Mutating a minibinder against a fungal ABM domain-containing protein

The target was an ABM domain-containing protein from Glomerellales, possibly a single domain of the full protein.

Target sequence: MGTDQIDLVAIITPKKGQTERFLSLFAACAAHAEKSEPGTLRYRIHRGKRDETSGAEELVVCETYENAAALQTHLAGAHVKAMVGEIEAGTLTENVKVIHVTPGAGYERARF

Starting binder sequence: SLLRRRRAGNMSIREQNIDVSISIIVDELEKNGISASEPRETLVSIIYSAGEEMGLTKVIDADKYIDDIIEEFAESQ

Structure prediction before any mutation:
């Protein structure tokens, strides 16, 4: 168990019609992190099922950084700044919630 | 405070990044066995040292958010 590791979960509600654009911006961030950020240990986005009543679609991001410095390196990246800029402009997302998480309970089996 | 804005559910991404940095600092204090009952001067010194050591001072202005950090730490006990 990495005592310095930082785990984040983000819950994203994209604006209507913006899901694919969000995924594209996220993919650029992920490609850069995979190639150039060895301290970004996990950076994945999952699509939630669309809520039939509201039509809303949530995206769930799972991020793991080897330490706080790795998180700061990630946040300083140009692709991350571009995505954050669109979030701040209010054109991309209805809501963003970022949660710093630590172990609660449960297990994970080793698998391929 | 950021705790009130967190409960309201309308934090900007900038505010959320600051909130995450606060949570990371609080977690570090807990891991090191620091008591929220310590005198304020002591907590302030420890918080500055933790933030600097973890590289978080570039993201968070500790002078501006020191009370939010102490409040969240007290609530975590």
């Amino acid at each position: 168990m990495g005592t310095d590791q930082i785990d984040l979960v983000a819950i994203i509600t994209p604006k209507k019609g913006q899901t694919e654009r969000f995924l594209s911006l996220f993919a650029a961030c992920a490609a850069h992190a995979e190639k150039s950020e060895p301290g970004t240990l996990r950076y994945r986005i999952h699509r939630g099922k669309r809520d039939e009543t509201s039509g809303a679609e949530e995206l769930v991001v799972c991020e793991t950084y080897e330490n706080a410095a790795a998180l700061q390196t990630h946040l300083a990246g140009a692709h991350v700044k571009a995505m954050v800029g669109e979030i701040e402009a209010g054109t991309l997302t209805e809501n963003v919630k970022v949660i710093h998480v630590t172990p609660g309970a449960g297990y994970e089996r080793a698998r391929f | 405070s950021l705790l009130r804005r967190r409960r309201a559910g309308n934090m900007s991404i900038r505010e959320q990044n600051i909130d995450v940095s606060i949570s990371i600092i609080v977690d570090e204090l807990e891991k090191n066995g620091i008591s929220a009952s310590e005198p304020r001067e002591t907590l302030v010194s420890i918080i500055y040292s933790a933030g600097e050591e973890m590289g978080l001072t570039k993201v968070i202005d500790a002078d501006k958010y020191i009370d939010d950090i102490i409040e969240e730490f007290a609530e975590s006990q």

All structures and binding outcomes described here were computed rather than measured.

The first variant, M54A, was predicted to bind less tightly than the starting design. The binder's M54, in helix 3, had rested against the target's A68, and with alanine there the complex could not be modelled with confidence. Shortening the side chain may have removed nonpolar contact that this design relied on. The starting sequence remained the working design.

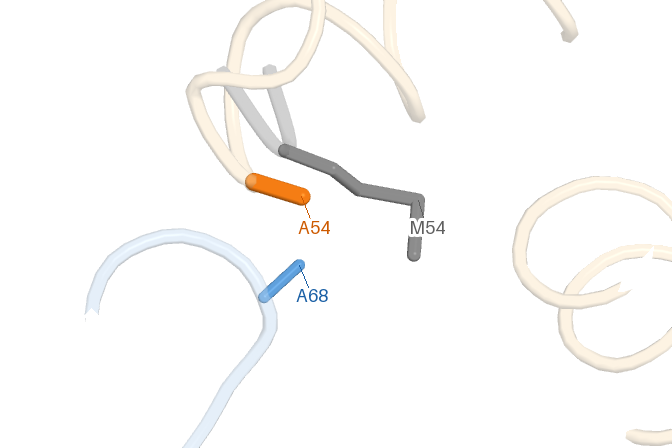
M54A beside the target's A68, with the old side chain in gray, the new one in orange and target residues in blue. The close-ups each come from a single predicted structure, whose polar contacts are dashed; the discussion ignores those that don't recur across predictions.

S23H was predicted to be strongly unfavorable for binding. In binder helix 2, S23 had both touched and hydrogen-bonded to H100 on a target strand. The variant had no reliable docked structure, but a plausible explanation is that a bulky ring did not fit where a small hydroxyl had sufficed. Serine was retained.

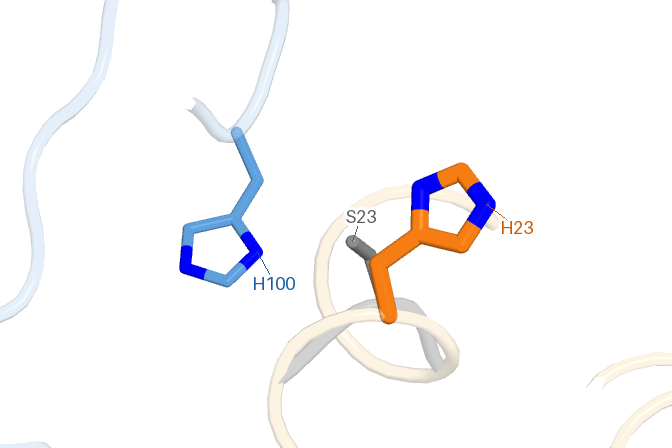
S23H with the target's H100.

For K58E, the computed consequence was a gain in binding. The binder's K58, in the loop after helix 3, had no lasting contact with the target, and glutamate only grazed the target's Q72. More changed elsewhere. The binder's K31 exchanged a hydrogen bond to the backbone of target T3 for a salt bridge with D4, while binder E53 and M54 met target M1 and G2, respectively. Binder V20 lost the target's V98, and I24 lost its H100. The charge reversal may thus have acted indirectly, by shifting how the binder sat. K58E entered the working design.

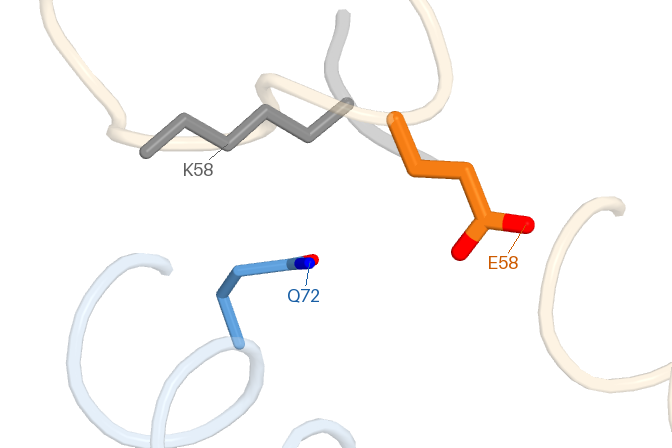
K58E with the target's Q72.

When N17I was applied, binding was expected to strengthen. Both the old and new side chains, in binder helix 2, lay against the target's L75. Burying an amide beside leucine costs hydrogen bonds to water, so the nonpolar isoleucine was probably the better partner. N17I was kept, although binder E53 lost its packing with target M1.

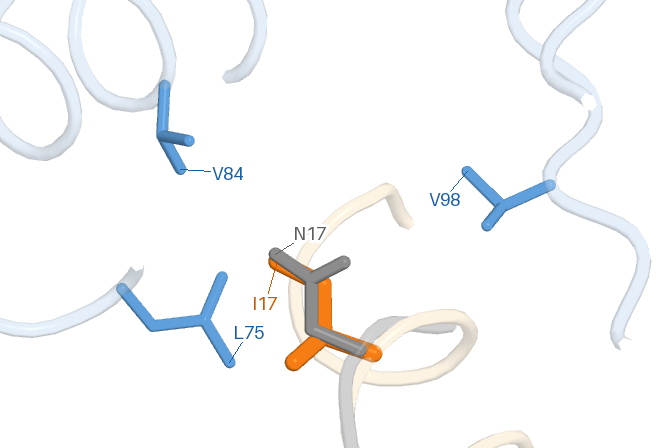
N17I with the target's L75, V84 and V98.

The Y48R variant was predicted to bind about as tightly as the working design. Neither residue at this position in binder helix 3 engaged the target, which probably explains why so large a chemical change mattered so little. Binder Q16 gained packing against target K97 and V98 without evident benefit, and the mutation was set aside.

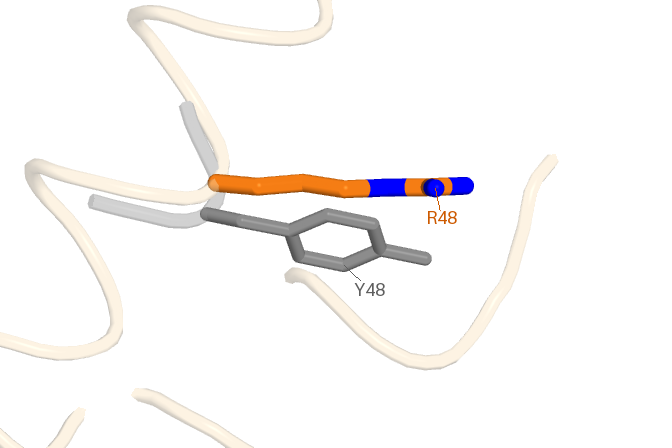
Y48R, with no target residue near enough to be drawn.

D27T was modelled as neutral for binding. Aspartate and threonine alike, in binder helix 2, only brushed the target's H100 and T102, suggesting little dependence on charge at this edge. Binder V20 and I24 recovered their contacts with target V98 and H100, but the working design stayed as it was.

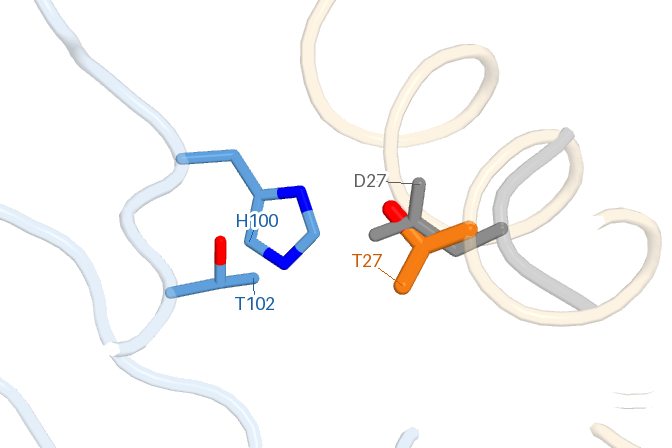
D27T with the target's H100 and T102.

D19M brought a predicted gain in complex formation. Neither side chain at this position in binder helix 2 made a lasting contact with the target, so the contacts did not explain the result. Methionine favors helices more than aspartate does and may have steadied the binding helix. D19M was carried forward.

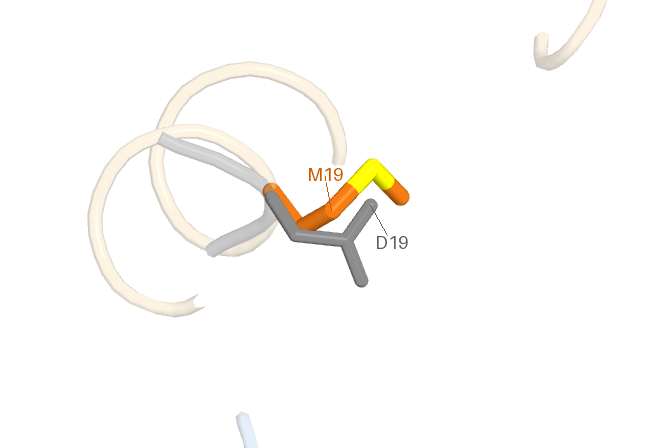
D19M, with no target residue within drawing range.

With I13L+I24M+L56T applied, binding was expected to weaken greatly. In binder helix 2, I13 had nestled against the target's V84, I87 and E88, and leucine kept V84 and I87 but lost E88. Methionine at binder position 24 preserved the contact with target I6 and also reached A68. In the binder's loop, L56 had covered target A68 and Q72, whereas the smaller, polar threonine only skimmed A68. Binder M54 also lost a backbone hydrogen bond to target A69. Poorer nonpolar fit was a likely cause, though no single mutation could be blamed, and none was kept.

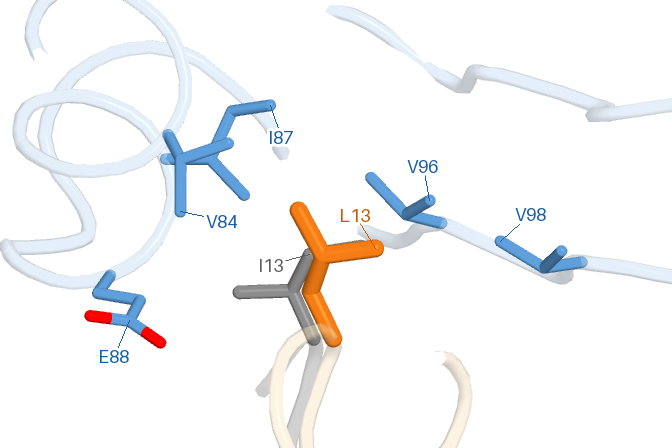
I13L with the target's V84, I87, E88, V96 and V98.

The I13A+I17L+K31E variant was predicted to bind less tightly than the working design. Alanine at binder position 13 gave up the packing against target V84, I87 and E88, although its backbone and that of binder R14 now hydrogen-bonded to E88. Leucine at position 17 still met the target's L75. K31E, in helix 2, removed the salt bridge with target D4 and left only a glancing contact with T3. Either the lost packing or the lost charge pair could have accounted for the decline, and the variant was discarded.

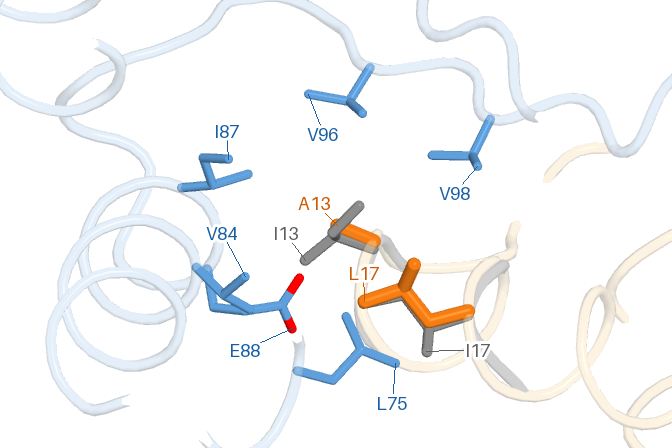
I13A and I17L with the target's L75, V84, I87, E88, V96 and V98.

I13A+I24F+E53I was computed to be highly unfavorable for binding. No dependable arrangement of the complex emerged, so only the former contacts offered clues. Alanine again removed most of the binder side chain that had met target V84, I87 and E88, and phenylalanine may have been too large for the place of I24 beside target I6. E53, in binder helix 3, had made only faint contact with target M1. The working design was unchanged.

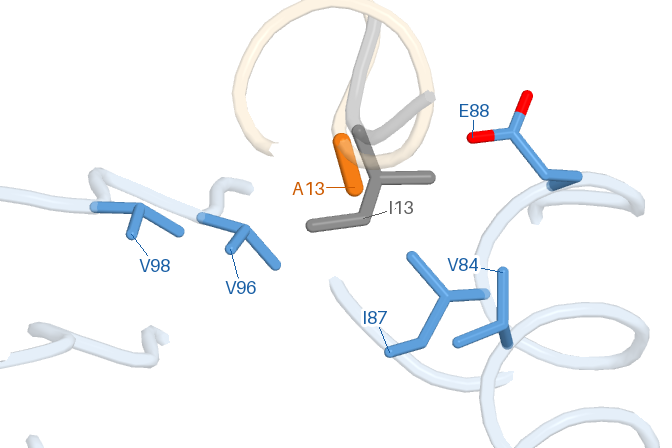
I13A with the target's V84, I87, E88, V96 and V98.

For D27T+E30M+T42D, the predicted consequence was stronger binding. Binder T27 lightly touched the target's H100 and T102, while positions 30 in helix 2 and 42 in helix 3 stayed clear of the target before and after. Binder I24 took over from V20 against target H100, K31 packed against target D4, and M54 lost its backbone bond to target A69. These shifts gave no clear explanation. Because D27T alone had been neutral in an earlier background, the other mutations or the combination may have been responsible. All three joined the working design.

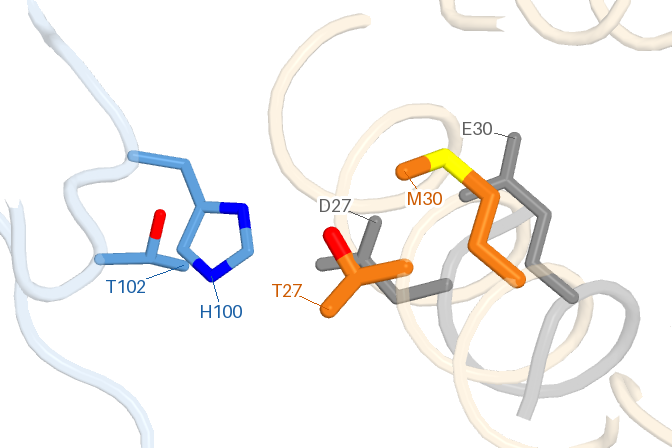
D27T and E30M with the target's H100 and T102.

When I13Y+S23P+T27N was introduced, binding was expected to fall sharply, and the binder could not be placed reliably on the target. Tyrosine may have crowded the site of I13 among target V84, I87 and E88. Proline removed the serine hydroxyl that had bonded to target H100, and it tends to distort a helix when placed in the middle. T27N altered only a marginal contact with target H100 and T102. The effects could not be separated, and none of the mutations was adopted.

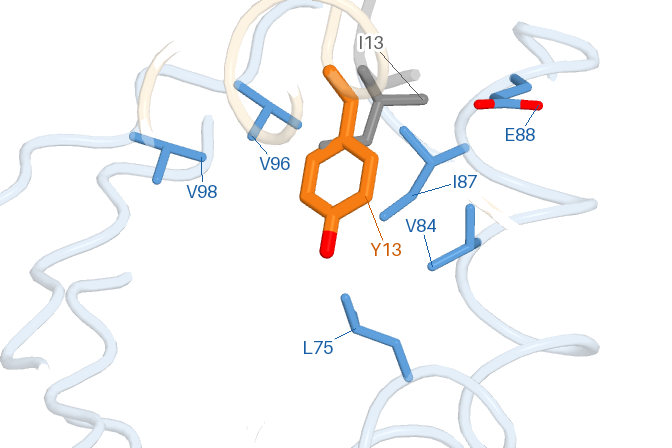
I13Y with the target's L75, V84, I87, E88, V96 and V98.

The N32Q+E53R+M54Y variant was modelled as binding less tightly than the working design. Binder positions 32 in helix 2 and 53 in helix 3 both lost their slight touch on the target's M1. Tyrosine at position 54 lay against target A68, where methionine had met G2. Binder E28 also lost its contact with target M1 and its hydrogen bond to the G2 backbone, while K31 gave up packing with target D4 and bonded to the T3 backbone. This rearrangement around the target's N-terminus may have contributed, and the variant was dropped.

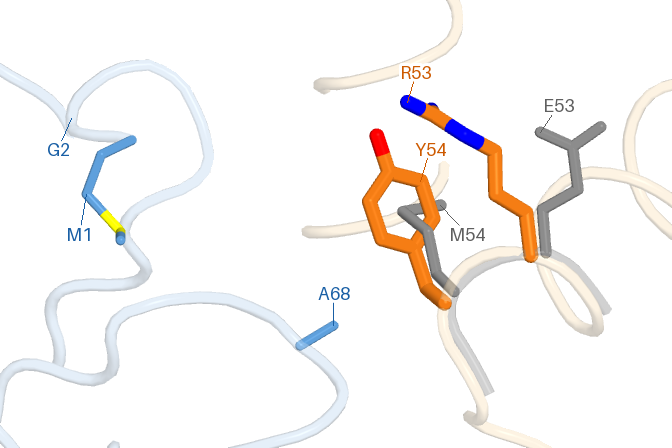
M54Y and E53R with the target's M1, G2 and A68.

M54A, tested alone in the current working design, was predicted to be unfavorable for binding. Alanine lost methionine's contact with target G2 and only grazed A68 and A69. Binder E28 let go of target M1 and G2, and packing against target Q72 passed from binder L56 to E58. In this background, apparently, the new contacts did not make up for the lost ones. Methionine stayed.

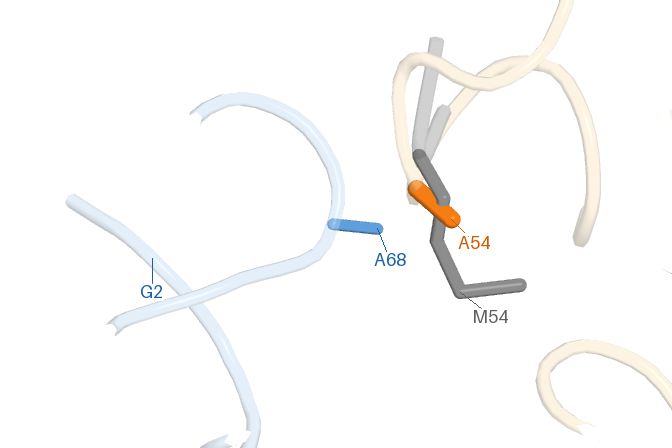
M54A with the target's G2 and A68.

I13V+E53D+M54Q gave a computed loss in binding. The shorter valine at binder position 13 touched target I87, E88 and V96 and made a backbone hydrogen bond to E88, but no longer reached V84. Binder D53 fell short of target M1, and Q54 traded target G2 for slight contact with A68 and A69. Binder E28 left target M1 and G2 and came close to D4, where like charges would repel. Any of these changes could have contributed, and the variant was not kept.

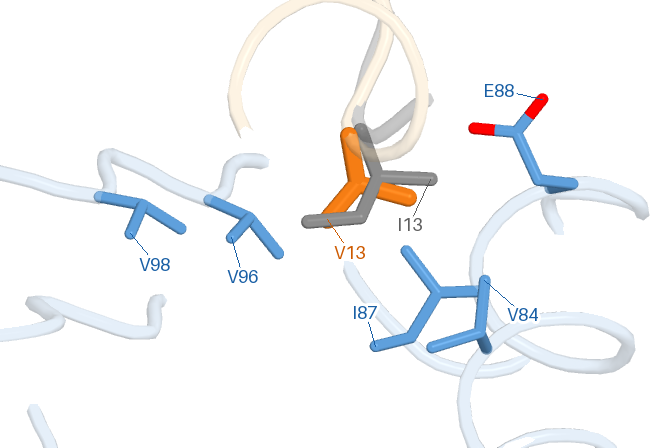
I13V with the target's V84, I87, E88, V96 and V98.

With S21T+A50R+L56Y in place, binding was expected to weaken. Binder position 21 in helix 2 lost a light touch on target Q72, and position 50 in helix 3 lost one on target M1. Tyrosine at position 56 met the target's A68 and Q72, as leucine had. However, binder I17 came away from target L75 and E28 from target M1 and G2, while V20 gained target V98. The larger side chains may have nudged the binder out of position. The working design again stood.

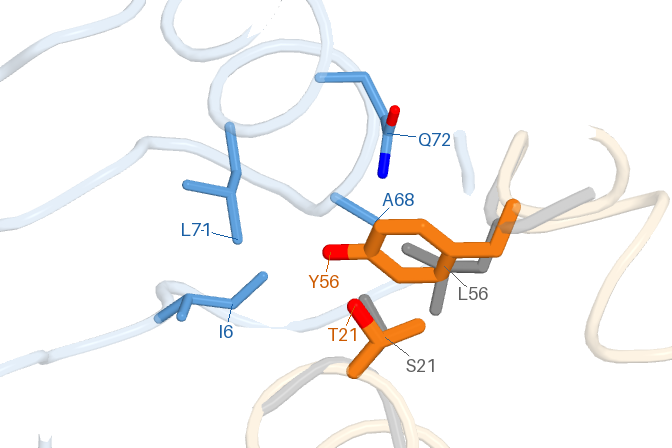
L56Y and S21T with the target's I6, A68, L71 and Q72.

The R5K+S21A+M54A variant was predicted to bind more tightly than the working design. Position 5, in binder helix 1, made no lasting target contact with either residue, and A21 lost serine's faint contact with target Q72. A54 gave up target G2 but formed a backbone-to-backbone hydrogen bond with target A69. Binder I24 moved from target H100 to A68, V20 met H100, and E28 shifted from target M1 and G2 to T3. Since M54A alone had lowered predicted binding in this same background, the gain depended on at least one of its companions. Perhaps small residues at both 21 and 54 let the binder settle closer to the target's helix. All three mutations were kept.

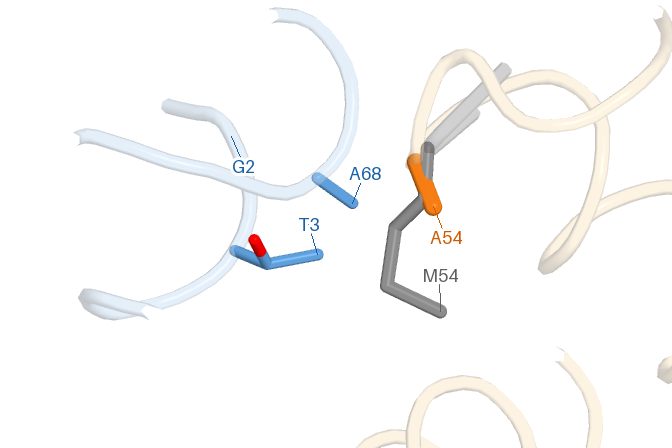
M54A with the target's G2, T3 and A68.

This last variant was the best overall, with a confidently modelled interface and far stronger predicted binding than the starting design. It carried R5K+N17I+D19M+S21A+D27T+E30M+T42D+M54A+K58E.

Final binder sequence: SLLRKRRAGNMSIREQIIMVAISIIVTELMKNGISASEPREDLVSIIYSAGEEAGLTEVIDADKYIDDIIEEFAESQ

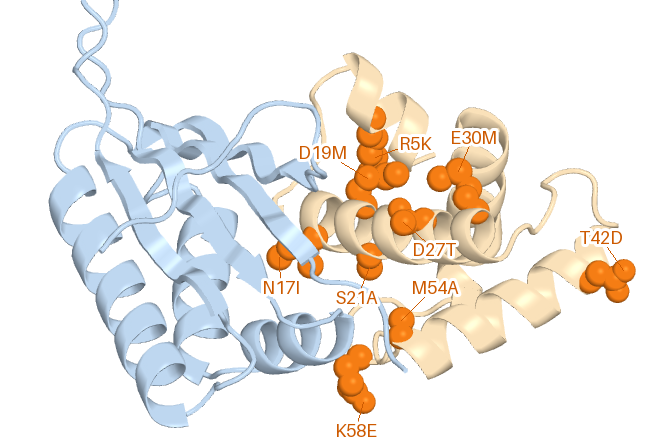
The whole final complex, with the target in pale blue, the binder in pale orange and the side chains that differ from the start as orange spheres.

For this target, the predictions favored a binder helix with a row of medium-sized aliphatic side chains: I13 against target V84, I87 and E88, I17 against L75, V20 against L8 and H100, and I24 against I6 and A68. Polar binder residues complemented this row. Q16 hydrogen-bonded to the backbone of target V96 and V98, the small S23 bonded to target H100, and the positive R14 and K31 paired with target E88 and D4. Beyond helix 2, the binder's A54 backbone bonded to target A69, L56 covered target A68, and the loop made backbone hydrogen bonds to target Q72, with V59 also reaching L75.

The predictions argued most directly for a nonpolar residue at binder position 17, glutamate over lysine at 58, methionine over aspartate at 19, and against histidine at 23. Every variant that replaced I13, I24, K31 or L56 also fared worse, although always with other mutations present, so resizing those nonpolar residues or reversing that charge appeared best avoided. At position 54, the predictions favored alanine only in the company of R5K and S21A, and otherwise preferred methionine.